Side-chain replacements in a minibinder against a Bacillota head-to-tail stopper

The target was the head-to-tail stopper from Bacillota.

Target sequence: MLTNASCTLYLAEKDRYRRLTAEAVHWEDTRGANVNKTGSTAVDSTTVYIPFSSLPSTALSEKVSGRDFIIRGIVEDDPETVPIRDIVAGHEAFTVTSVKKCDYGSPWMQHWEVGAK

Starting binder: GRKRRKVVFWLGGNLYKVFIENDDGEFTVIVKDAQTGRVAFELRSSSLEELRRLSKIYLSKLVSERFEEKIEEIAEDIKNLLEELQ

Predicted complex (target, then binder):
């Protein structure tokens, strides 16, 4: 399978975080139109397409809390022993802003669509 | 008016983005390779069955013959999604 990335999700659950990994995803960075050479803040966002074979249809919620993070690649840090703040600081983490469950058509169309900034 | 939808599918291990449109009975299907950003094919017709048939033909050119069953399913999905835009 020619996917371009793997990813790690840290999902907030009350006072704890749950770690999920997906080995085969399509990670798509979108650079904002506000990037310039004078050092202004770049607006970066990402859309991650995760087939149900990589993360099952029951794994995520479309209700976005603003406390969840997604990181390109497999991150082994256990949120039970490493504070989420340190995990986020140690990686290029994006805050999840949208989750869409695309549960339609044939299996080849079925996936999660995760937006993050 | 014009009704539009984007869906995606995996075929041959690659992700494709499908942009479908119904402009008062004229249907458009644009399939882009998500890795390269290039348009794999673009079809326009007022006949949903013609679009299903042509989608199957052009999808078959993208991958090996072993994916024929998946290609038939994807082509049917595109037709059904276009029908939903009517």
């Amino acid at each position: 399978m020619l996917t371009n990335a793997s990813c790690t999700l840290y999902l907030a659950e009350k006072d704890r975080y749950r770690r999920l990994t997906a080995e085969a995803v399509h990670w798509e960075d979108t650079r904002g139109a506000n990037v310039n050479k004078t050092g202004s803040t770049a607006v970066d966002s990402t859309t991650v397409y995760i087939p149900f074979s990589s993360l099952p249809s029951t794994a995520l919620s479309e209700k976005v809390s603003g406390r969840d993070f997604i990181i390109r690649g497999i991150v082994e840090d256990d949120p039970e022993t490493v504070p989420i703040r340190d995990i986020v600081a140690g990686h290029e983490a994006f805050t999840v802003t949208s989750v869409k469950k695309c549960d339609y058509g044939s299996p080849w169309m079925q996936h999660w669509e995760v937006g993050a900034k | 008016g014009r009704k539009r939808r984007k869906v995606v599918f995996w075929l041959g291990g690659n992700l494709y983005k499908v942009f479908i449109e119904n402009d008062d009975g004229e249907f458009t299907v644009i399939v882009k390779d998500a890795q390269t950003g290039r348009v794999a094919f673009e079809l326009r017709s007022s006949s949903l069955e013609e679009l299903r048939r042509l989608s199957k033909i052009y999808l078959s050119k993208l991958v090996s013959e072993r994916f024929e069953e998946k290609i038939e399913e994807i082509a049917e999905d595109i037709k059904n999604l276009l029908e939903e835009l009517q």

All structures and effects on binding described here were computed, and none was measured in the laboratory.

1. The binder with L15→Y and E73→G was predicted to bind far less avidly than the baseline (the best design so far, here the starting binder). L15 had packed against target H26 and Y49, and E73 had hydrogen-bonded to target W108. The candidate could not be placed reliably, so neither added bulk at 15 nor a helix-weakening glycine could be singled out.

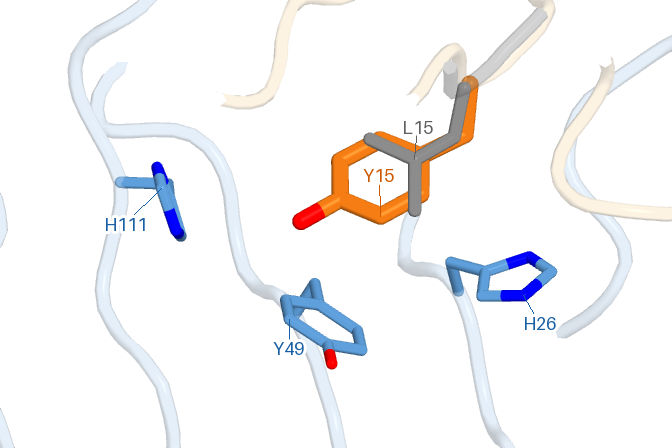
L15→Y beside target H26, Y49 and H111, with the old side chain gray, the new one orange and target residues blue. In every panel, a dashed line is a polar contact in that particular model; some don't hold up in repeat predictions, and the text doesn't count them.

2. With I74→L and L81→W in place, the binder was expected to fall far below the baseline. These helix residues had rested against target W108 and M109, respectively. Reshaping them may have spoiled a close hydrophobic fit, although the model offered no dependable complex to inspect.

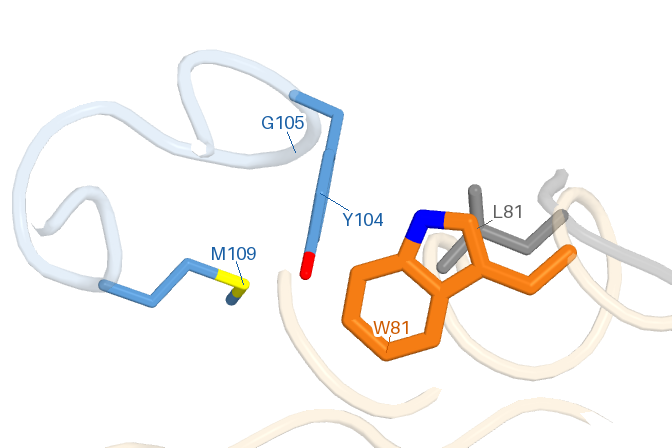
L81→W with target Y104, G105 and M109.

3. For L15→M, the computed effect on binding was favorable, and this candidate became the baseline. Methionine retained leucine's contacts with target H26 and Y49, and its flexible, unbranched chain perhaps fitted those rings better. Binder G13 shifted its backbone hydrogen bond from target L2 to T3, while binder K6 lost its salt bridge to target E113.

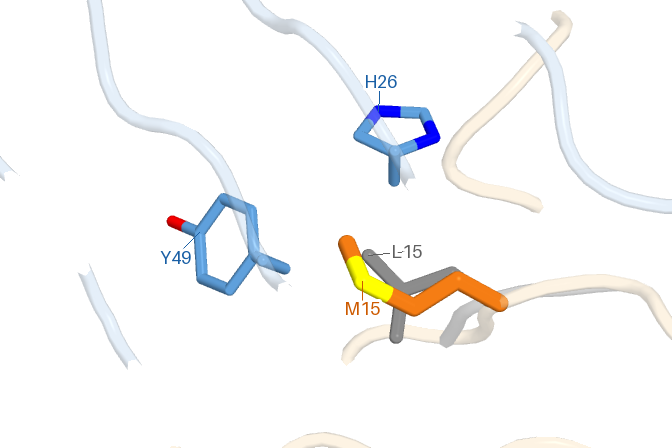
L15→M with target H26 and Y49.

4. Together, N14→F, M15→I and K70→E were predicted to impair binding severely. Of the original residues, only M15 had made steady contact, with target H26 and Y49. Branched isoleucine may have suited those rings poorly, but the binding geometry was too uncertain to show this.

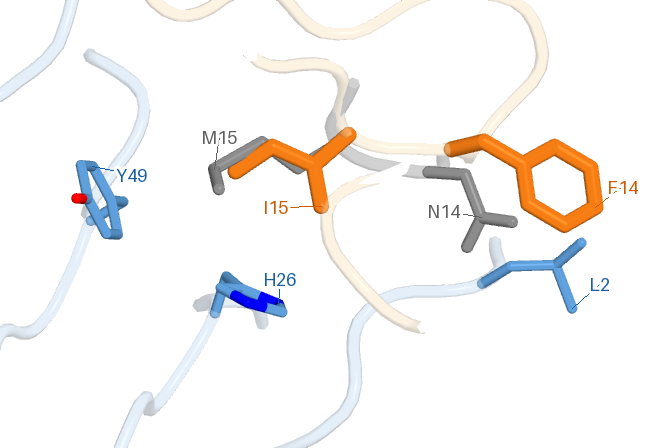
M15→I and N14→F with target L2, H26 and Y49.

5. The combination of G13→R, Q35→E and K70→R was modelled as binding worse than the baseline. On the target, R13 lay against N4, E35 against T3 and R70 against W108, but the backbone bond from binder position 13 to T3 disappeared. Glycine may have permitted a loop shape that arginine could not adopt.

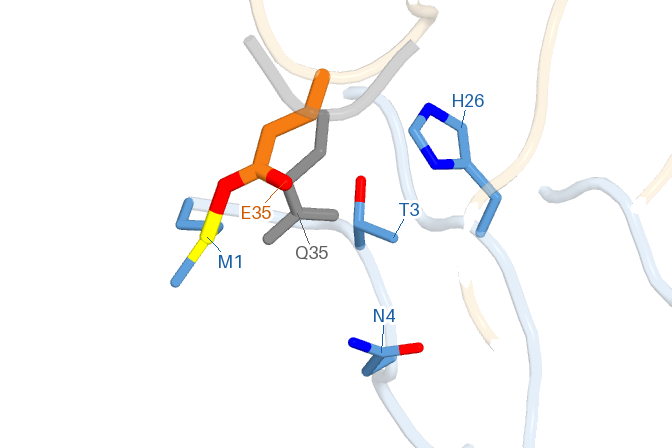
Q35→E with target M1, T3, N4 and H26.

6. For F9→H, W10→S and A34→E, the forecast was much weaker binding, with no trustworthy complex. F9 had packed against target W108 and M109, whereas A34 only grazed target H26. W10 had contacted target Y49, P51 and H111 and bonded backbone to backbone with W108. Losing two hydrophobic rings was a plausible cause.

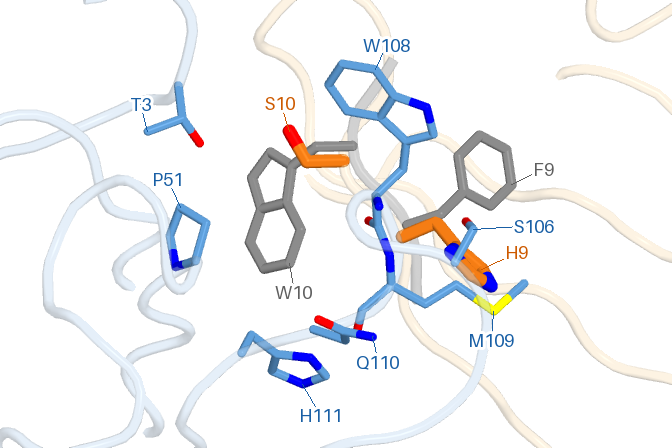
W10→S and F9→H, overlaid on the earlier design's pose, with target residues including P51, W108, M109 and H111.

7. The binder with F9→R and A34→I was expected to bind far less tightly than the baseline, and its position on the target was unresolved. Arginine put a charge where F9 had met target W108 and M109, and isoleucine added bulk near target H26. Either could have been responsible.

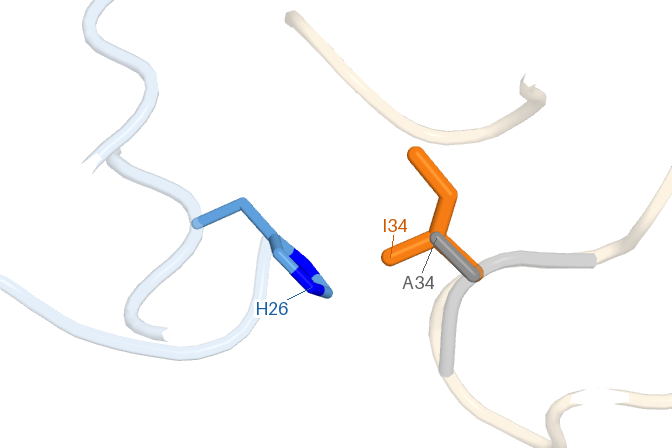
A34→I, overlaid on the earlier design's pose, with target H26.

8. With G12→K, N22→S and E73→A in place, the binder was predicted to outbind the baseline by a wide margin, and all three were carried forward. None of the outgoing residues had held a steady contact in that baseline. A73 now packed against target W108, K12 brushed target L2, and S22 made no lasting contact. A small, helix-favoring alanine plausibly suited the tryptophan ring, though its contribution was not isolated.

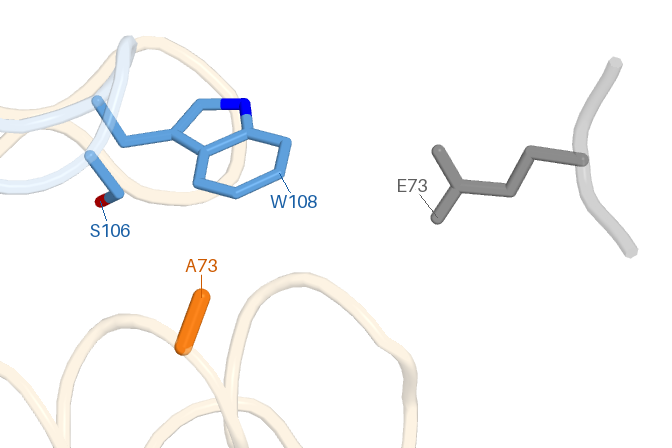
E73→A with target S106 and W108, the old binder overlaid on the new pose.

9. The computed effect of R5→K was unfavorable. Arginine had lightly touched target Y104, whereas lysine made no steady contact. Since the charge was unchanged, arginine's reach or flat guanidinium group may have mattered, but so faint a contact explained little.

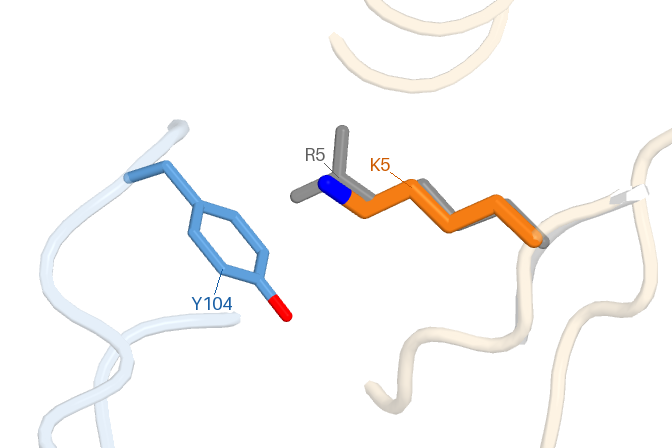
R5→K with target Y104.

10. R5→Q with G13→S was predicted to weaken binding greatly, and yielded no reliable pose. R5 had been marginally in contact with target Y104, while G13 had hydrogen-bonded through its backbone to target T3. As in candidate 5, the loop may have needed glycine's flexibility, though position 5 was also sensitive.

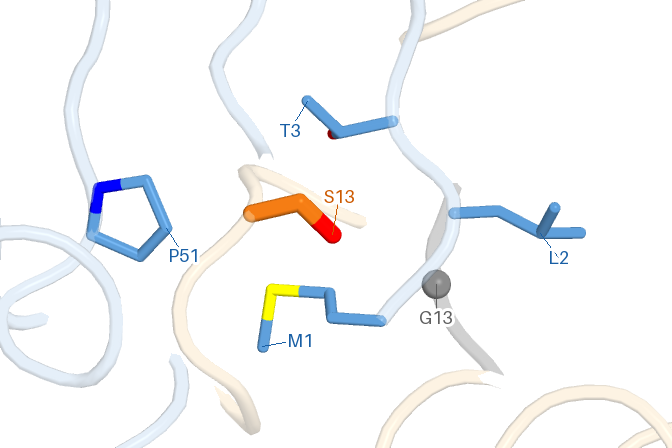
G13→S, overlaid on the earlier design's pose, with target M1, L2, T3 and P51.

11. A34→Y was modelled as binding far worse than the baseline. Alanine had only skimmed target H26 and E28, and tyrosine packed against H26. The added contact did not explain the loss, but the ring may have crowded its neighbors, consistent with the poor showing of the other candidates enlarged here.

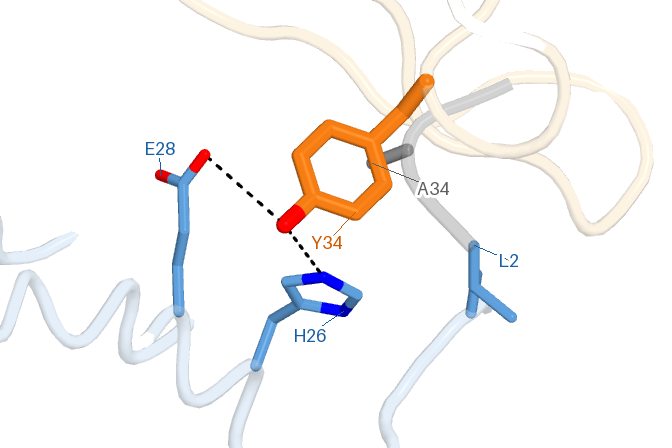
A34→Y with target L2, H26 and E28.

12. For K6→A and A73→L, the prediction was much weaker binding. K6 had hydrogen-bonded to target Y49, whereas A6 merely grazed target Y104. L73 made only glancing contact with target S106 and W108, where alanine had packed against W108. The lost bond, or leucine holding the helix away, could have accounted for this.

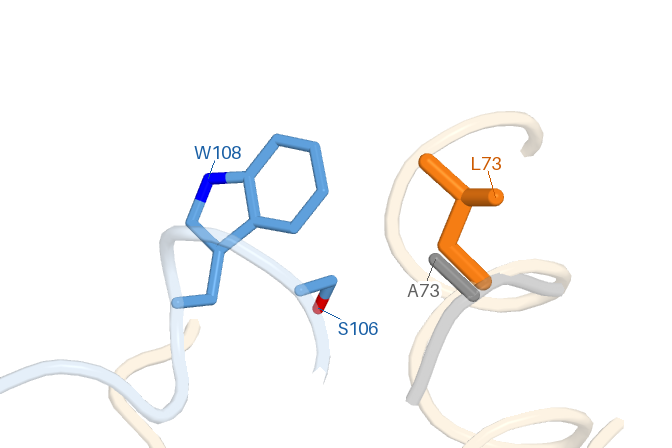
A73→L with target S106 and W108.

13. The binder with Q35→R was expected to bind about as avidly as the baseline, which was retained. Glutamine had brushed target N4 and H26, and arginine brushed only H26. Neither engaged the target firmly, probably explaining the indifference.

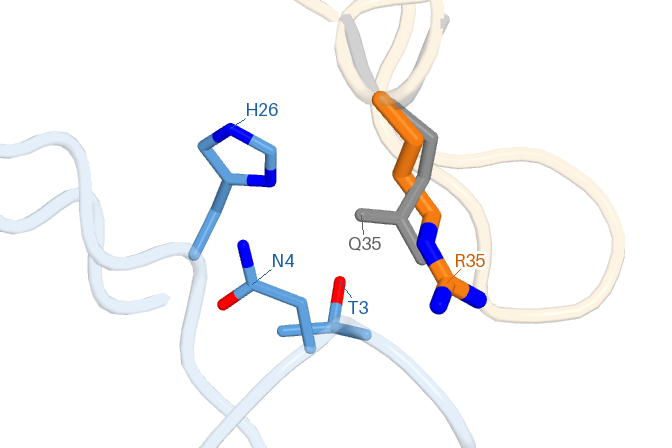
Q35→R with target T3, N4 and H26.

14. With K17→D in place, the binder was predicted to fall well short of the baseline and had no credible placement. K17 had formed a salt bridge with target E28. Aspartate removed that pairing and presumably put like charges close together, although its shortness and poor fit to strands may also have counted.

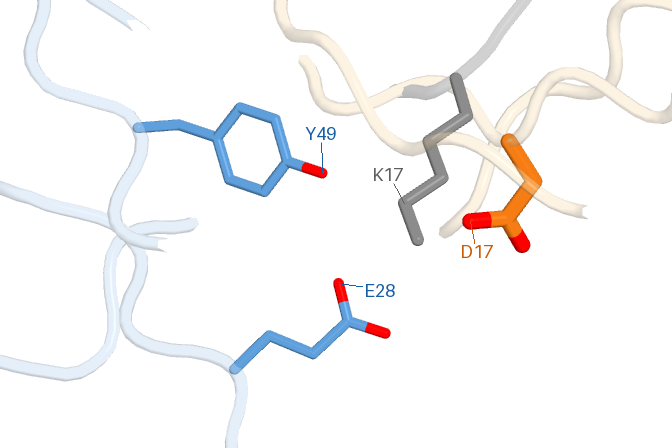
K17→D with target E28 and Y49.

15. The computed effect of Q35→E with K70→E was favorable, and this candidate became the baseline. E35 hydrogen-bonded to target N4 and packed against N4 and H26, which glutamine had scarcely reached. E70 packed against target W108 as lysine had, while binder K6 lost its bond to target Y49. Firmer contact at 35 was a plausible but unisolated cause. Both replacements had appeared in poorer candidates (4 and 5), showing how combinations can obscure individual effects.

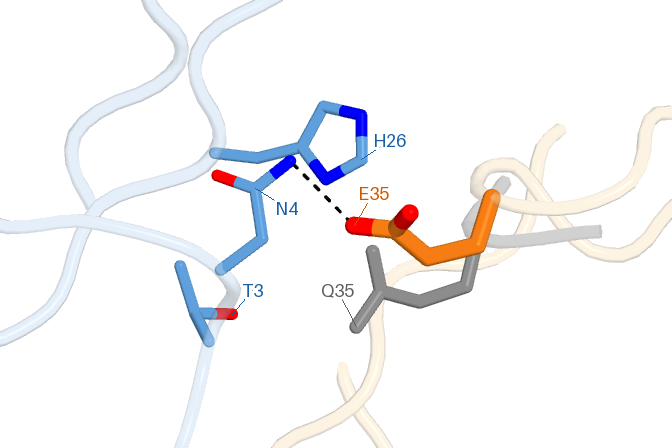
Q35→E with target T3, N4 and H26.

16. V8→K, M15→L and E70→Q were together predicted to impair binding substantially. K8 kept valine's contacts with target Y49 and H111 and added a salt bridge to target E113, while L15 still met target H26 and Y49. However, Q70 no longer held target W108, and binder V7 lost target M109. The new ion pair apparently could not offset poorer packing, which included a return to the less favored leucine.

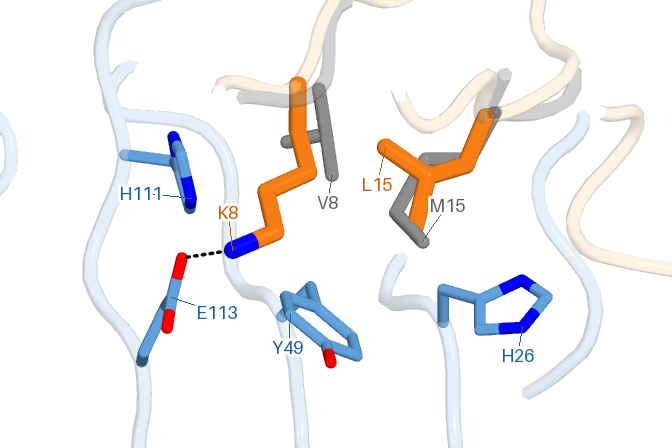
V8→K and M15→L with target H26, Y49, H111 and E113.

17. M15→Y with I74→H was modelled as far worse than the baseline, without a dependable complex. Tyrosine again added bulk beside target H26 and Y49, while histidine put a polar ring where isoleucine had met target W108. Their effects could not be separated.

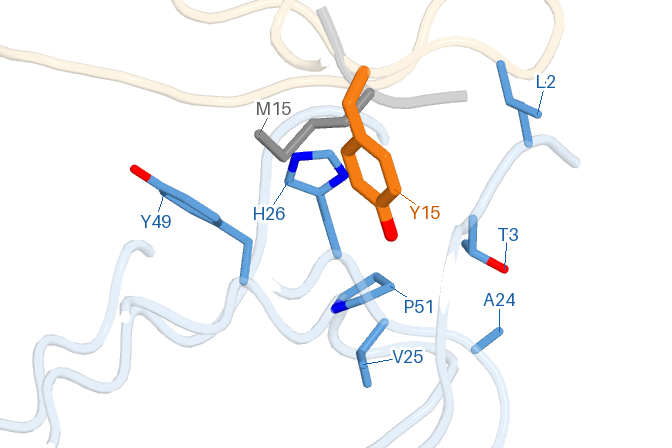
M15→Y with target residues including T3, H26, Y49 and P51.

18. For V7→T, K17→E and E70→W, the forecast was little change in binding, and the baseline stood. T7 kept valine's packing against target Y104 and M109 and added a hydrogen bond to Y104. W70 remained against target W108, and binder K6 regained its bond to target Y49. E17, however, exchanged the salt bridge with target E28 for a like-charge encounter. Gains may have offset that repulsion, or glutamate may have been easier to accommodate than aspartate.

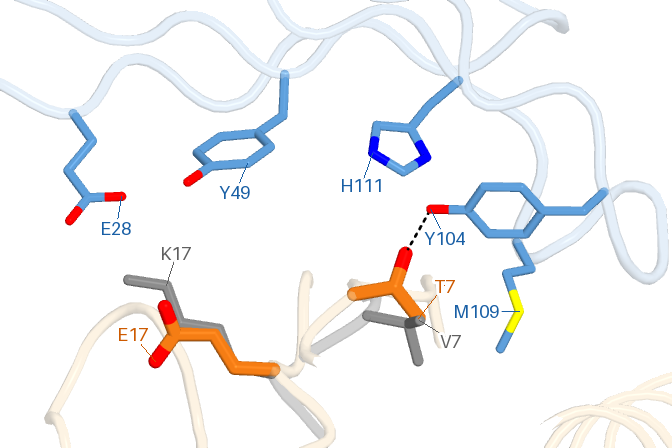
V7→T and K17→E with target E28, Y49, Y104, M109 and H111.

The best design overall was candidate 15, carrying G12→K, L15→M, N22→S, Q35→E, K70→E and E73→A. It was predicted to bind far better than the starting binder, through a confidently modelled interface.

Final binder: GRKRRKVVFWLKGNMYKVFIESDDGEFTVIVKDAETGRVAFELRSSSLEELRRLSKIYLSKLVSERFEEEIEAIAEDIKNLLEELQ

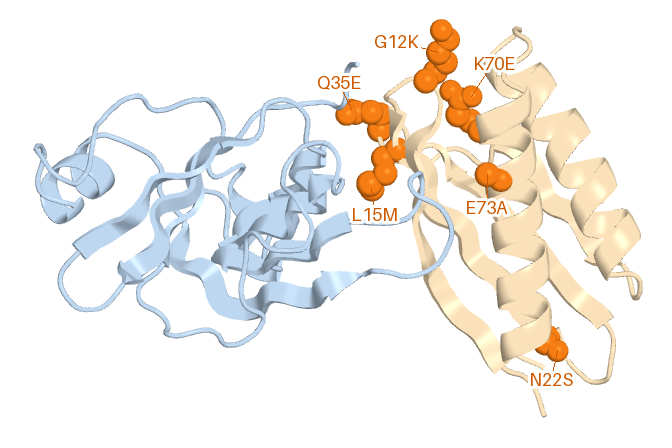
The final complex, with the target pale blue, the binder pale orange and side chains differing from the start as orange spheres.

The predictions favored a largely hydrophobic first strand in the binder: V7 and F9 against target M109, V8 and W10 against target Y49 and H111, and W10 also bonded to the backbone of target W108. Along the binder's second helix, E69, E70, small A73 and aliphatic I74 surrounded target W108, while D77 hydrogen-bonded to target S106 and L81 packed against target M109. Nearby, the favored binder residues were glycine at 13 for backbone bonding to target T3, flexible methionine at 15 against target H26 and Y49, lysine at 17 opposite target E28, and glutamate at 35 beside target N4.

Single replacements argued against lysine at binder position 5, aspartate at 17 and tyrosine at 34. Less directly, combined replacements argued against any side chain at 13, branched or aromatic residues at 15, leucine at 73, and polar residues in place of F9, W10 or I74.